Researcher: The chemical problem here is a mixed surface. The site on this nucleotidyltransferase has a greasy patch between helices, a loop whose backbone polar groups want partners, and charged side chains around the edge. A binder has to bury carbon in one place and satisfy polarity a few ångströms away. The target, which may be one domain of a larger protein, and the starting 94-residue minibinder are these.

Target sequence: MTPSFREILETLNQHEVEYIVVGGVAAVIHGAPTTTFDLDTLVRLEKTNAERLIRALSNLEARFREHHKPIYPTVEHILAGGHLLLITRAGPLDILGFIGENQCYEDLVDTSTELQMSVGSLRVLDLDELIAEKKRMGRSRDHAAVELLEAVRRHRSSQG

Starting binder sequence: MSEKEKIQLISAILLGKSVLAFKSGKGKEAVEYAKEALKNAKYLKKNGLLDEEAKADIYSQIQMMDLITWIANPSEDVKKIMKEIKEEMKELLK

The predicted pose of the binder on its target:
């Protein structure tokens, strides 16, 4: 199996799923790469978006991780807002309805970093919020990531 | 830290610099940082330091390079060089 975060994100975009990239991949995109990580996405908890997401997940052959018999995600699973731990043909994918202190897609979308691409846009968790989230985790690996992210933030401020 | 861990940290910093260079439109600079990360991966293999944890780290570096190049959508020359770097890193994992 050859994981591809690119393939997962392209598929989500092709199905017009509304999501924000968070976690380790978000850190990478801001210039603070981490080792060994899953792709974490915060998704809009709305019925039409959940239906789009299920179609994208079906295309990716997604199922819940760590089950001997395959269990497939449903609209109801998504709308419940929990943490869905999925495995796809293109690698692991985490679906989140909330992060931090009960923050949802609508709370974070207007401050998210939007990257324009040839086939739509990619929203990434805001740098300040990502730093705050990493500080709350408190692991030594997270401290190194915070230092790199803070250096990126300082550089951004000097440009502005 | 061990020699392996120091080299891994340097490579993480290099790839972070590669990302920032891509975001500034400096694709050729971004490639040079990625080439240095490749040199580090080759050093680990040559010196018997490429254990399973180091291989997993290099695999993450390959995924990062693929993602960053896709997002930045640089010139075809830069894309080709980045692809060659990723392929050389993949060969180290065999």
């Amino acid at each position: 199996m050859t994981p591809s975060f690119r393939e997962i994100l392209e598929t989500l975009n092709q199905h017009e799923v509304e999501y924000i990239v968070v976690g380790g991949v978000a850190a990478v995109i801001h210039g603070a790469p981490t080792t060994t990580f899953d792709l974490d996405t915060l998704v809009r908890l709305e019925k039409t978006n959940a239906e789009r997401l299920i179609r994208a997940l079906s295309n990716l052959e997604a199922r819940f991780r760590e089950h001997h018999k395959p269990i497939y995600p449903t609209v109801e699973h998504i709308l419940a807002g929990g943490h869905l731990l999925l495995i796809t043909r293109a690698g692991p994918l985490d679906i989140l309805g909330f992060i931090g202190e009960n923050q949802c897609y609508e709370d974070l979308v207007d401050t998210s970093t939007e990257l324009q691409m040839s086939v739509g846009s990619l929203r990434v968790l805001d740098l300040d919020e990502l730093i705050a989230e990493k500080k709350r985790m408190g692991r030594s690996r997270d401290h190194a990531a915070v230092e790199l992210l803070e250096a990126v933030r300082r550089h951004r401020s000097s440009q502005g | 830290m061990s020699e392996k861990e120091k080299i891994q940290l340097i490579s993480a910093i290099l790839l972070g610099k590669s990302v920032l260079a891509f975001k500034s439109g400096k694709g050729k600079e971004a490639v040079e940082y990625a080439k240095e990360a490749l040199k580090n991966a080759k050093y680990l293999k040559k010196n018997g330091l490429l254990d399973e944890e180091a291989k997993a780290d290099i695999y993450s570096q390959i995924q990062m390079m693929d993602l960053i190049t896709w997002i930045a959508n640089p010139s075809e020359d830069v894309k080709k060089i980045m692809k060659e770097i990723k392929e050389e890193m993949k060969e180290l994992l065999k």

How does the starting design meet that surface?

Modeller: Mostly with two helices. In the binder's third helix, Trp70 covers the target's Arg6, Leu9, Glu10 and Met117, while Leu67, Ile71 and Met64 lie against the greasy patch around Ile29, Leu122 and Val28. Ser60 and Gln63 hydrogen-bond to the target's backbone at Thr36 and Pro3. The first helix adds Val19 against Gly31. Structures and outcomes alike are computed, not measured: each effect comes from comparing how a structure prediction model scores the interfaces.

Researcher: Start in the middle of the third helix, then. What does L67F do?

Modeller: It ranks lower than the starting design, which stays the incumbent. Leu67 touches the target's Ile29; Phe67 reaches Phe5, Leu9 and Val25 as well, yet the binder's Ile71 loses its own contact with Ile29. The likely reason is size: a bulky ring gains contacts here but may crowd its neighbours.

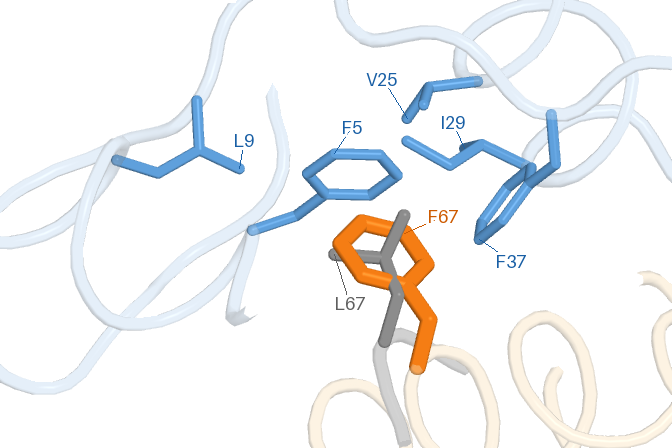
Close-up of L67F, with the old side chain in gray, the new one in orange and the target's Phe5, Leu9, Val25, Ile29 and Phe37 in blue. The close-ups each come from a single predicted structure, whose polar contacts are dashed; the discussion ignores those that don't recur across predictions.

Researcher: And V19N, on the first helix?

Modeller: The mutant ranks level with the incumbent, so it is not carried forward. Val19 rests against the target's Gly31, whereas the Asn19 side chain hydrogen-bonds to the backbone of Val28. Probably a polar contact replaces a greasy one at little net cost. Small contacts also appear elsewhere, including one between the binder's Ile71 and the target's Met117.

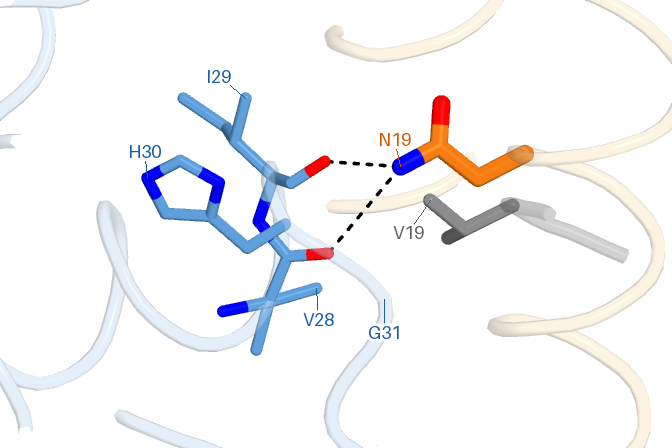
Close-up of V19N beside the target's Val28, Ile29, His30 and Gly31.

Researcher: Back to position 67, still leucine in the incumbent. What about L67I?

Modeller: This one is predicted to strengthen binding, and it becomes the new incumbent. Ile67 keeps the contact with the target's Ile29 and adds Phe5, while the binder's Gln63 gains a hydrogen bond to the backbone of Phe5. Leucine and isoleucine are equally greasy and the same size, so the inference is that the branching shape suits this spot, without the bulk of phenylalanine.

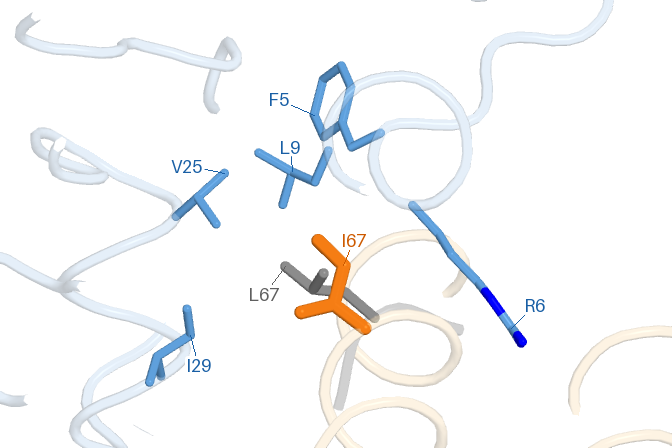
Close-up of L67I with the target's Phe5, Arg6, Leu9, Val25 and Ile29.

Researcher: With Ile67 in place, consider Lys23, near the end of the first helix. How does K23Y fare?

Modeller: It is less likely to bind, by the model, and the incumbent stands. The contacts don't really explain why. Lys23 hydrogen-bonds through its side chain to the backbone of the target's Ile29, and Tyr23 does the same. The binder's Ile68 even gains a contact with Ile29, though Asp57 loses one with Thr35.

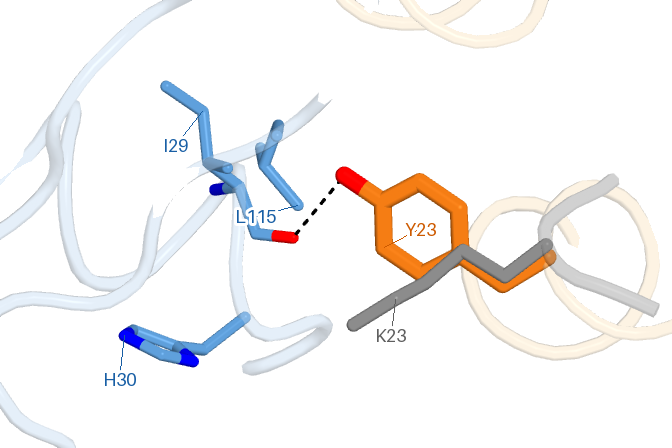
Close-up of K23Y with the target's Ile29, His30 and Leu115.

Researcher: Met64 faces both the greasy patch and the loop. What happens with M64Y?

Modeller: The mutant ranks lower, so Met64 stays. Methionine lies against the target's Val28 and Pro33. Tyrosine keeps both, adds Thr34 and Thr36, and hydrogen-bonds to the backbone of those two threonines. Asp57 again loses its contact with Thr35, while Ala56 gains Phe37. On paper that is a richer interface, so the contacts leave the drop unexplained; a rigid ring may simply be harder to accommodate than a flexible chain.

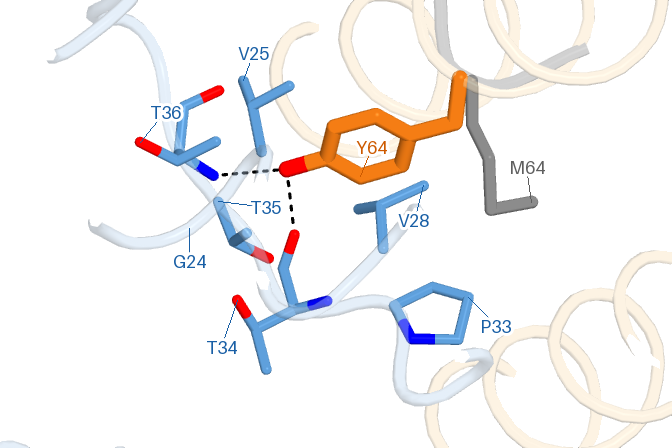
Close-up of M64Y with the target's Gly24, Val25, Val28, Pro33, Thr34, Thr35 and Thr36.

Researcher: Now a very small change on the first helix, where Gly16 comes close to the loop: G16A.

Modeller: It ranks higher and is carried forward. Gly16 only grazes the target's Gly31 and Pro33; Ala16 makes a proper contact with Pro33. Around it, Asp57 trades simple contact with Thr35 for a hydrogen bond, Ser60 hydrogen-bonds to the backbone of Thr36, and Met64 reaches Phe5. A single methyl group is probably enough to fill the space beside the proline.

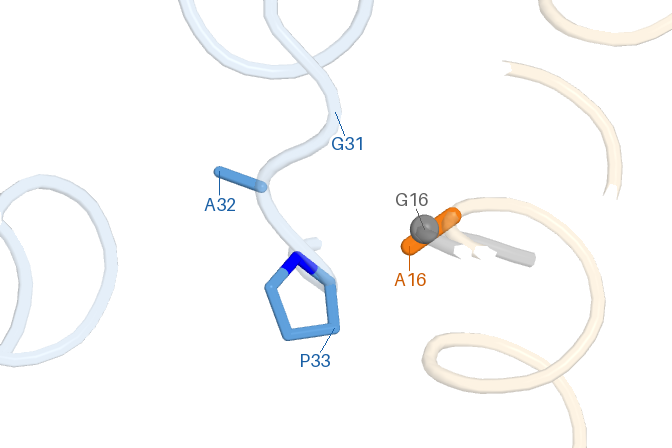
Close-up of G16A with the target's Gly31, Ala32 and Pro33.

Researcher: The incumbent now holds Ile67 and Ala16. Does D57E, on the third helix, change anything?

Modeller: Not noticeably: the mutant is predicted to bind about as well, and Asp57 remains. Both side chains hydrogen-bond to the target's Thr35, and the longer glutamate also rests against it. The binder's Tyr59 picks up a contact with Pro3. Since the charge is the same and only the length differs, a small effect is plausible.

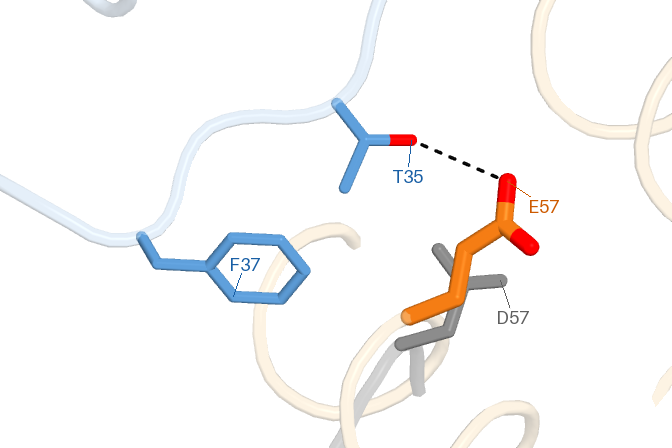
Close-up of D57E with the target's Thr35 and Phe37.

Researcher: And M64I, an aliphatic choice where tyrosine has been tried?

Modeller: It ranks about equal to the incumbent, and Met64 is kept. Methionine touches the target's Phe5, Val28 and Thr36; the shorter isoleucine keeps only Val28. Leu20 gains Gly31, but Val19 loses that same residue and Ser60 loses Phe37. The inference is that a greasy side chain of moderate size serves here, even with fewer contacts.

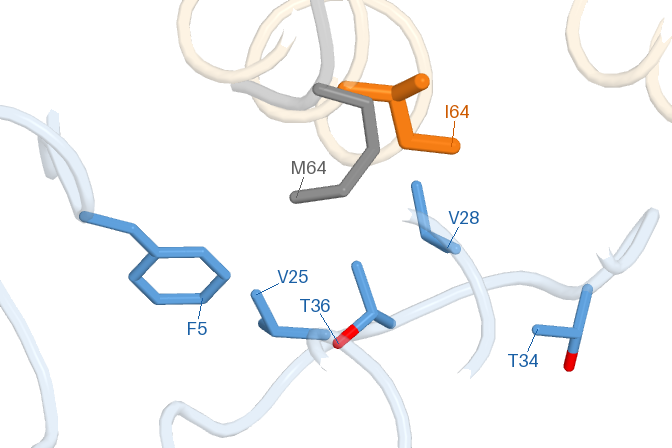
Close-up of M64I with the target's Phe5, Val25, Val28, Thr34 and Thr36.

Researcher: Next, three mutations together: D57E, I67L and T69E. That returns position 67 to leucine.

Modeller: The triple mutant ranks higher and becomes the incumbent. Leu67 gives up the target's Phe5 and Ile29, keeps Arg6 and gains Leu9. Glu57 touches Thr35 without the hydrogen bond that Asp57 makes. Residue 69 has no steady target contact, either as threonine or as glutamate. On the first helix, Val19 shifts from Gly31 to Ile29 and Leu20 takes up Gly31. D57E alone is neutral, but I67L and T69E are not separated, so the gain can't be assigned to either.

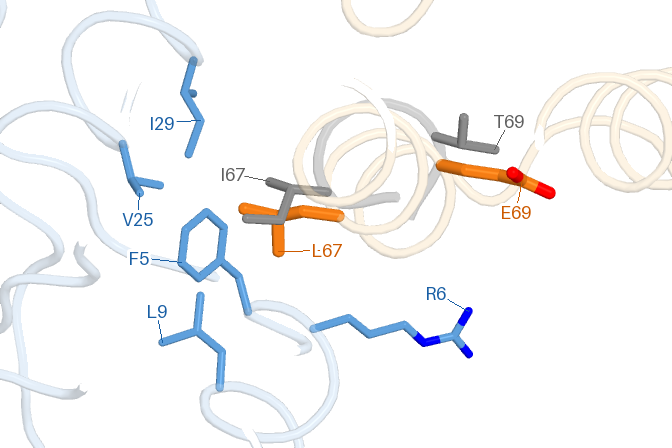
Close-up of I67L and T69E with the target's Phe5, Arg6, Leu9, Val25 and Ile29.

Researcher: So the incumbent carries Ala16, Glu57, Leu67 and Glu69. What does A12P do, earlier on the first helix?

Modeller: The prediction barely moves, and Ala12 stays. Alanine lies against the target's Pro33, and proline covers Pro33 and Thr34. Leu15 gains Val28 and Ile71 gains Met117, while Glu57 loses Thr35. These gains and losses may roughly cancel.

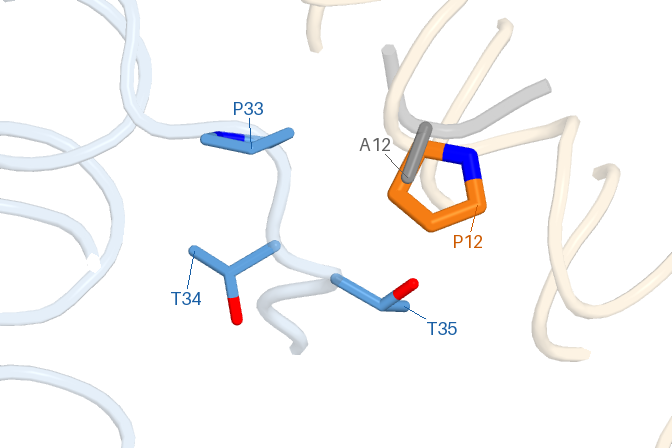
Close-up of A12P with the target's Pro33, Thr34 and Thr35.

Researcher: N73A sits in the loop just after the third helix. Does it matter?

Modeller: By the model, the mutant is as likely to bind as the incumbent, which is retained. Both asparagine and alanine only brush the target's Ser118, so there is little here to lose. The one other change is that Asp66 no longer rests against Arg6.

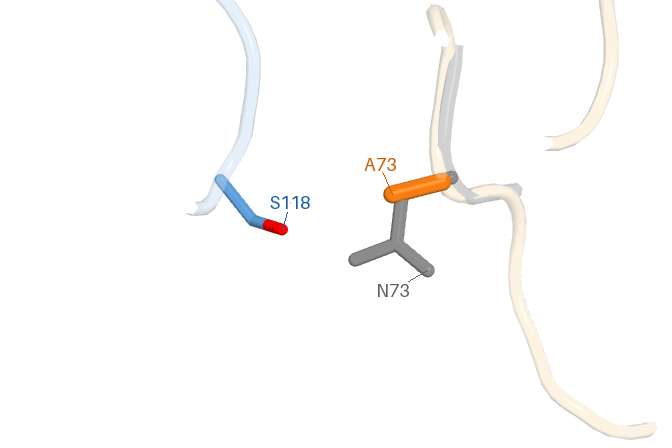
Close-up of N73A with the target's Ser118.

Researcher: Tyr59 has a real contact, though. How about Y59N?

Modeller: Even so, the mutant ranks on a par with the incumbent, and Tyr59 is kept. The tyrosine lies against the target's Pro3; the smaller asparagine scarcely meets it, and Ala56 loses Phe37. The inference is that this contact, at the edge of the site, contributes little to the prediction.

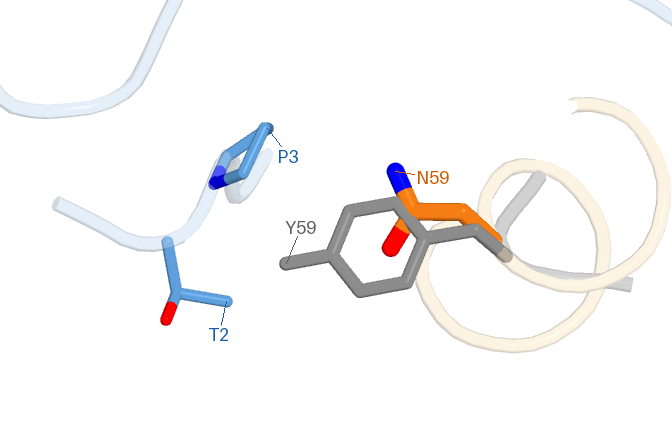
Close-up of Y59N with the target's Thr2 and Pro3.

Researcher: Try another group of three: K23P, Y59F and D66L.

Modeller: This mutant ranks far lower, and the incumbent is unchanged. Pro23 loses the side-chain hydrogen bond that Lys23 makes to the backbone of Ile29. Leu66 loses the salt bridge that Asp66 forms with the target's Arg6. Phe59 still touches Pro3. Gln63 also drops its hydrogen bonds to the backbone of Ser4 and Phe5, and Leu67 lets go of Leu9. Losing polar and charged partners probably hurts, but the mutations come together and none can be blamed alone.

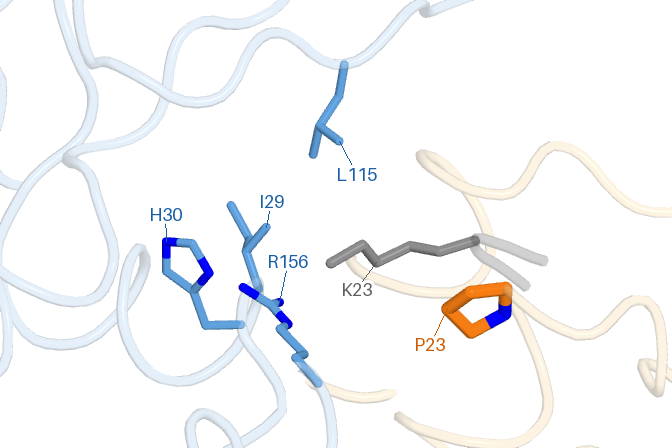
Close-up of K23P with the target's Ile29, His30, Leu115 and Arg156.

Researcher: Return to position 12, still alanine. What does A12I give?

Modeller: No clear change in predicted binding, so Ala12 remains. Isoleucine touches the target's Pro33 and Thr34, where alanine touches Pro33 only, and Glu57 again loses Thr35. As with proline, the extra carbon probably buys little at this position.

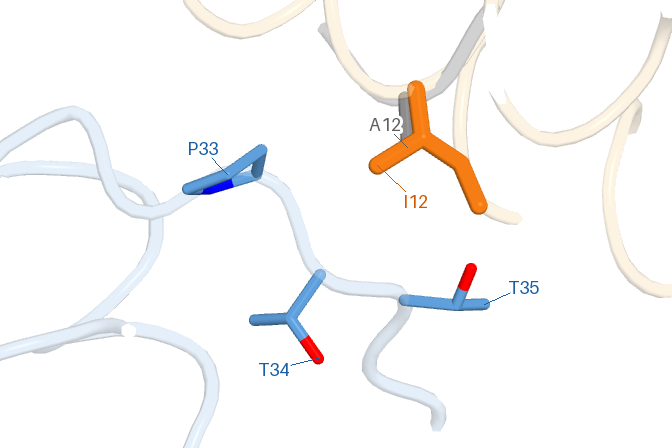
Close-up of A12I with the target's Pro33, Thr34 and Thr35.

Researcher: And A12Y, D66M and L67I made together?

Modeller: Binding is predicted to weaken greatly, and the incumbent stands. Tyr12 still meets the target's Pro33. Met66 has no charge to pair with Arg6 and only skims Ser4. Ile67 exchanges Leu9 for Phe5 and Ile29, and Ile71 gains Ile29. Against that, Val19 loses Ile29, Leu20 loses Gly31, and Gln63 loses its hydrogen bond to the backbone of Ser4. The missing salt bridge is a plausible cause, but nothing here isolates it.

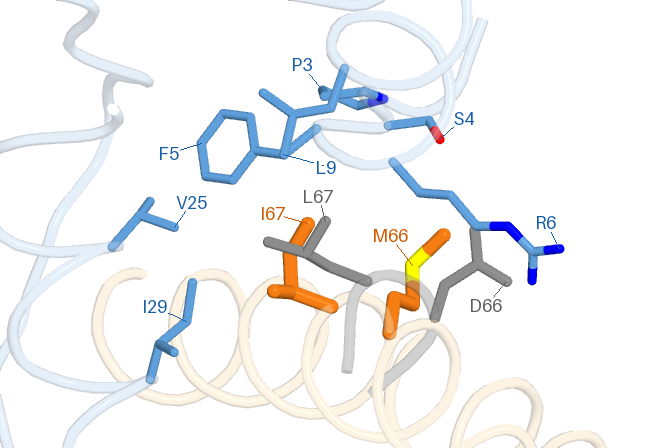
Close-up of L67I and D66M with the target's Pro3, Ser4, Phe5, Arg6, Leu9, Val25 and Ile29.

Researcher: What about K23R, which keeps the positive charge?

Modeller: It ranks alongside the incumbent, and Lys23 is retained. Either side chain hydrogen-bonds to the backbone of the target's Ile29, and either sits near Arg156, a like charge. With charge and hydrogen bond both preserved, little change is a reasonable result.

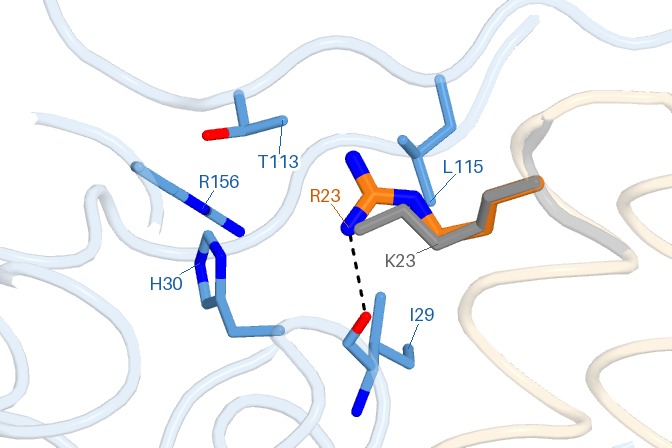
Close-up of K23R with the target's Ile29, His30, Thr113, Leu115 and Arg156.

Researcher: Which design comes out best overall?

Modeller: The incumbent from the D57E, I67L and T69E group. Relative to the start it carries G16A, D57E and T69E, with leucine again at position 67. It ranks far higher than the starting design, and its interface is predicted with confidence. Whether it binds in reality is unknown.

Final binder sequence: MSEKEKIQLISAILLAKSVLAFKSGKGKEAVEYAKEALKNAKYLKKNGLLDEEAKAEIYSQIQMMDLIEWIANPSEDVKKIMKEIKEEMKELLK

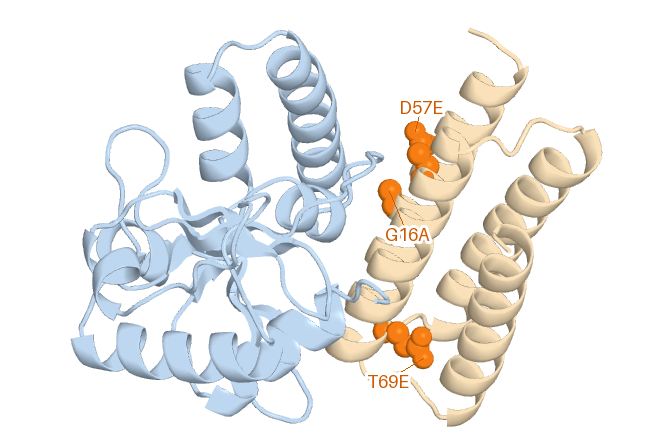
The whole final complex, with the target in pale blue, the binder in pale orange and the side chains that differ from the start as orange spheres.

Researcher: So what does this target want from a binder?

Modeller: The predictions favor a third helix that carries most of the interface. At position 67 they favor a mid-sized aliphatic side chain facing the target's Arg6, Leu9 and neighbouring greasy residues. Phenylalanine ranks lower there, while the choice between leucine and isoleucine seems to depend on the surroundings. Position 64 accepts methionine or isoleucine against Val28, but not tyrosine. Trp70 and Ile71 cover much of the remaining greasy surface, though neither is tested by mutation.

For polarity, Ser60 and Gln63 reach the target's backbone around Ser4, Phe5 and Thr36, and look worth keeping, though they too are untested. An acid at position 66 pairs with Arg6. Both mutants lacking it rank far lower, but each carries other mutations, so that lesson is only probable. At position 57, aspartate and glutamate do equally well beside Thr35.

On the first helix, the predictions favor alanine over glycine at position 16, beside Pro33, and lysine or arginine at position 23, near Ile29. Tyrosine at 23 ranks lower, and proline there appears only in a poor combination. Positions 12, 19, 59 and 73 each tolerate at least one quite different side chain, so they offer room for other needs.

What to avoid, by these predictions, is adding aromatic bulk at 64 or 67 just because it touches more of the target, and giving up the charge facing Arg6 without a replacement. More contacts do not reliably mean a better predicted binder here.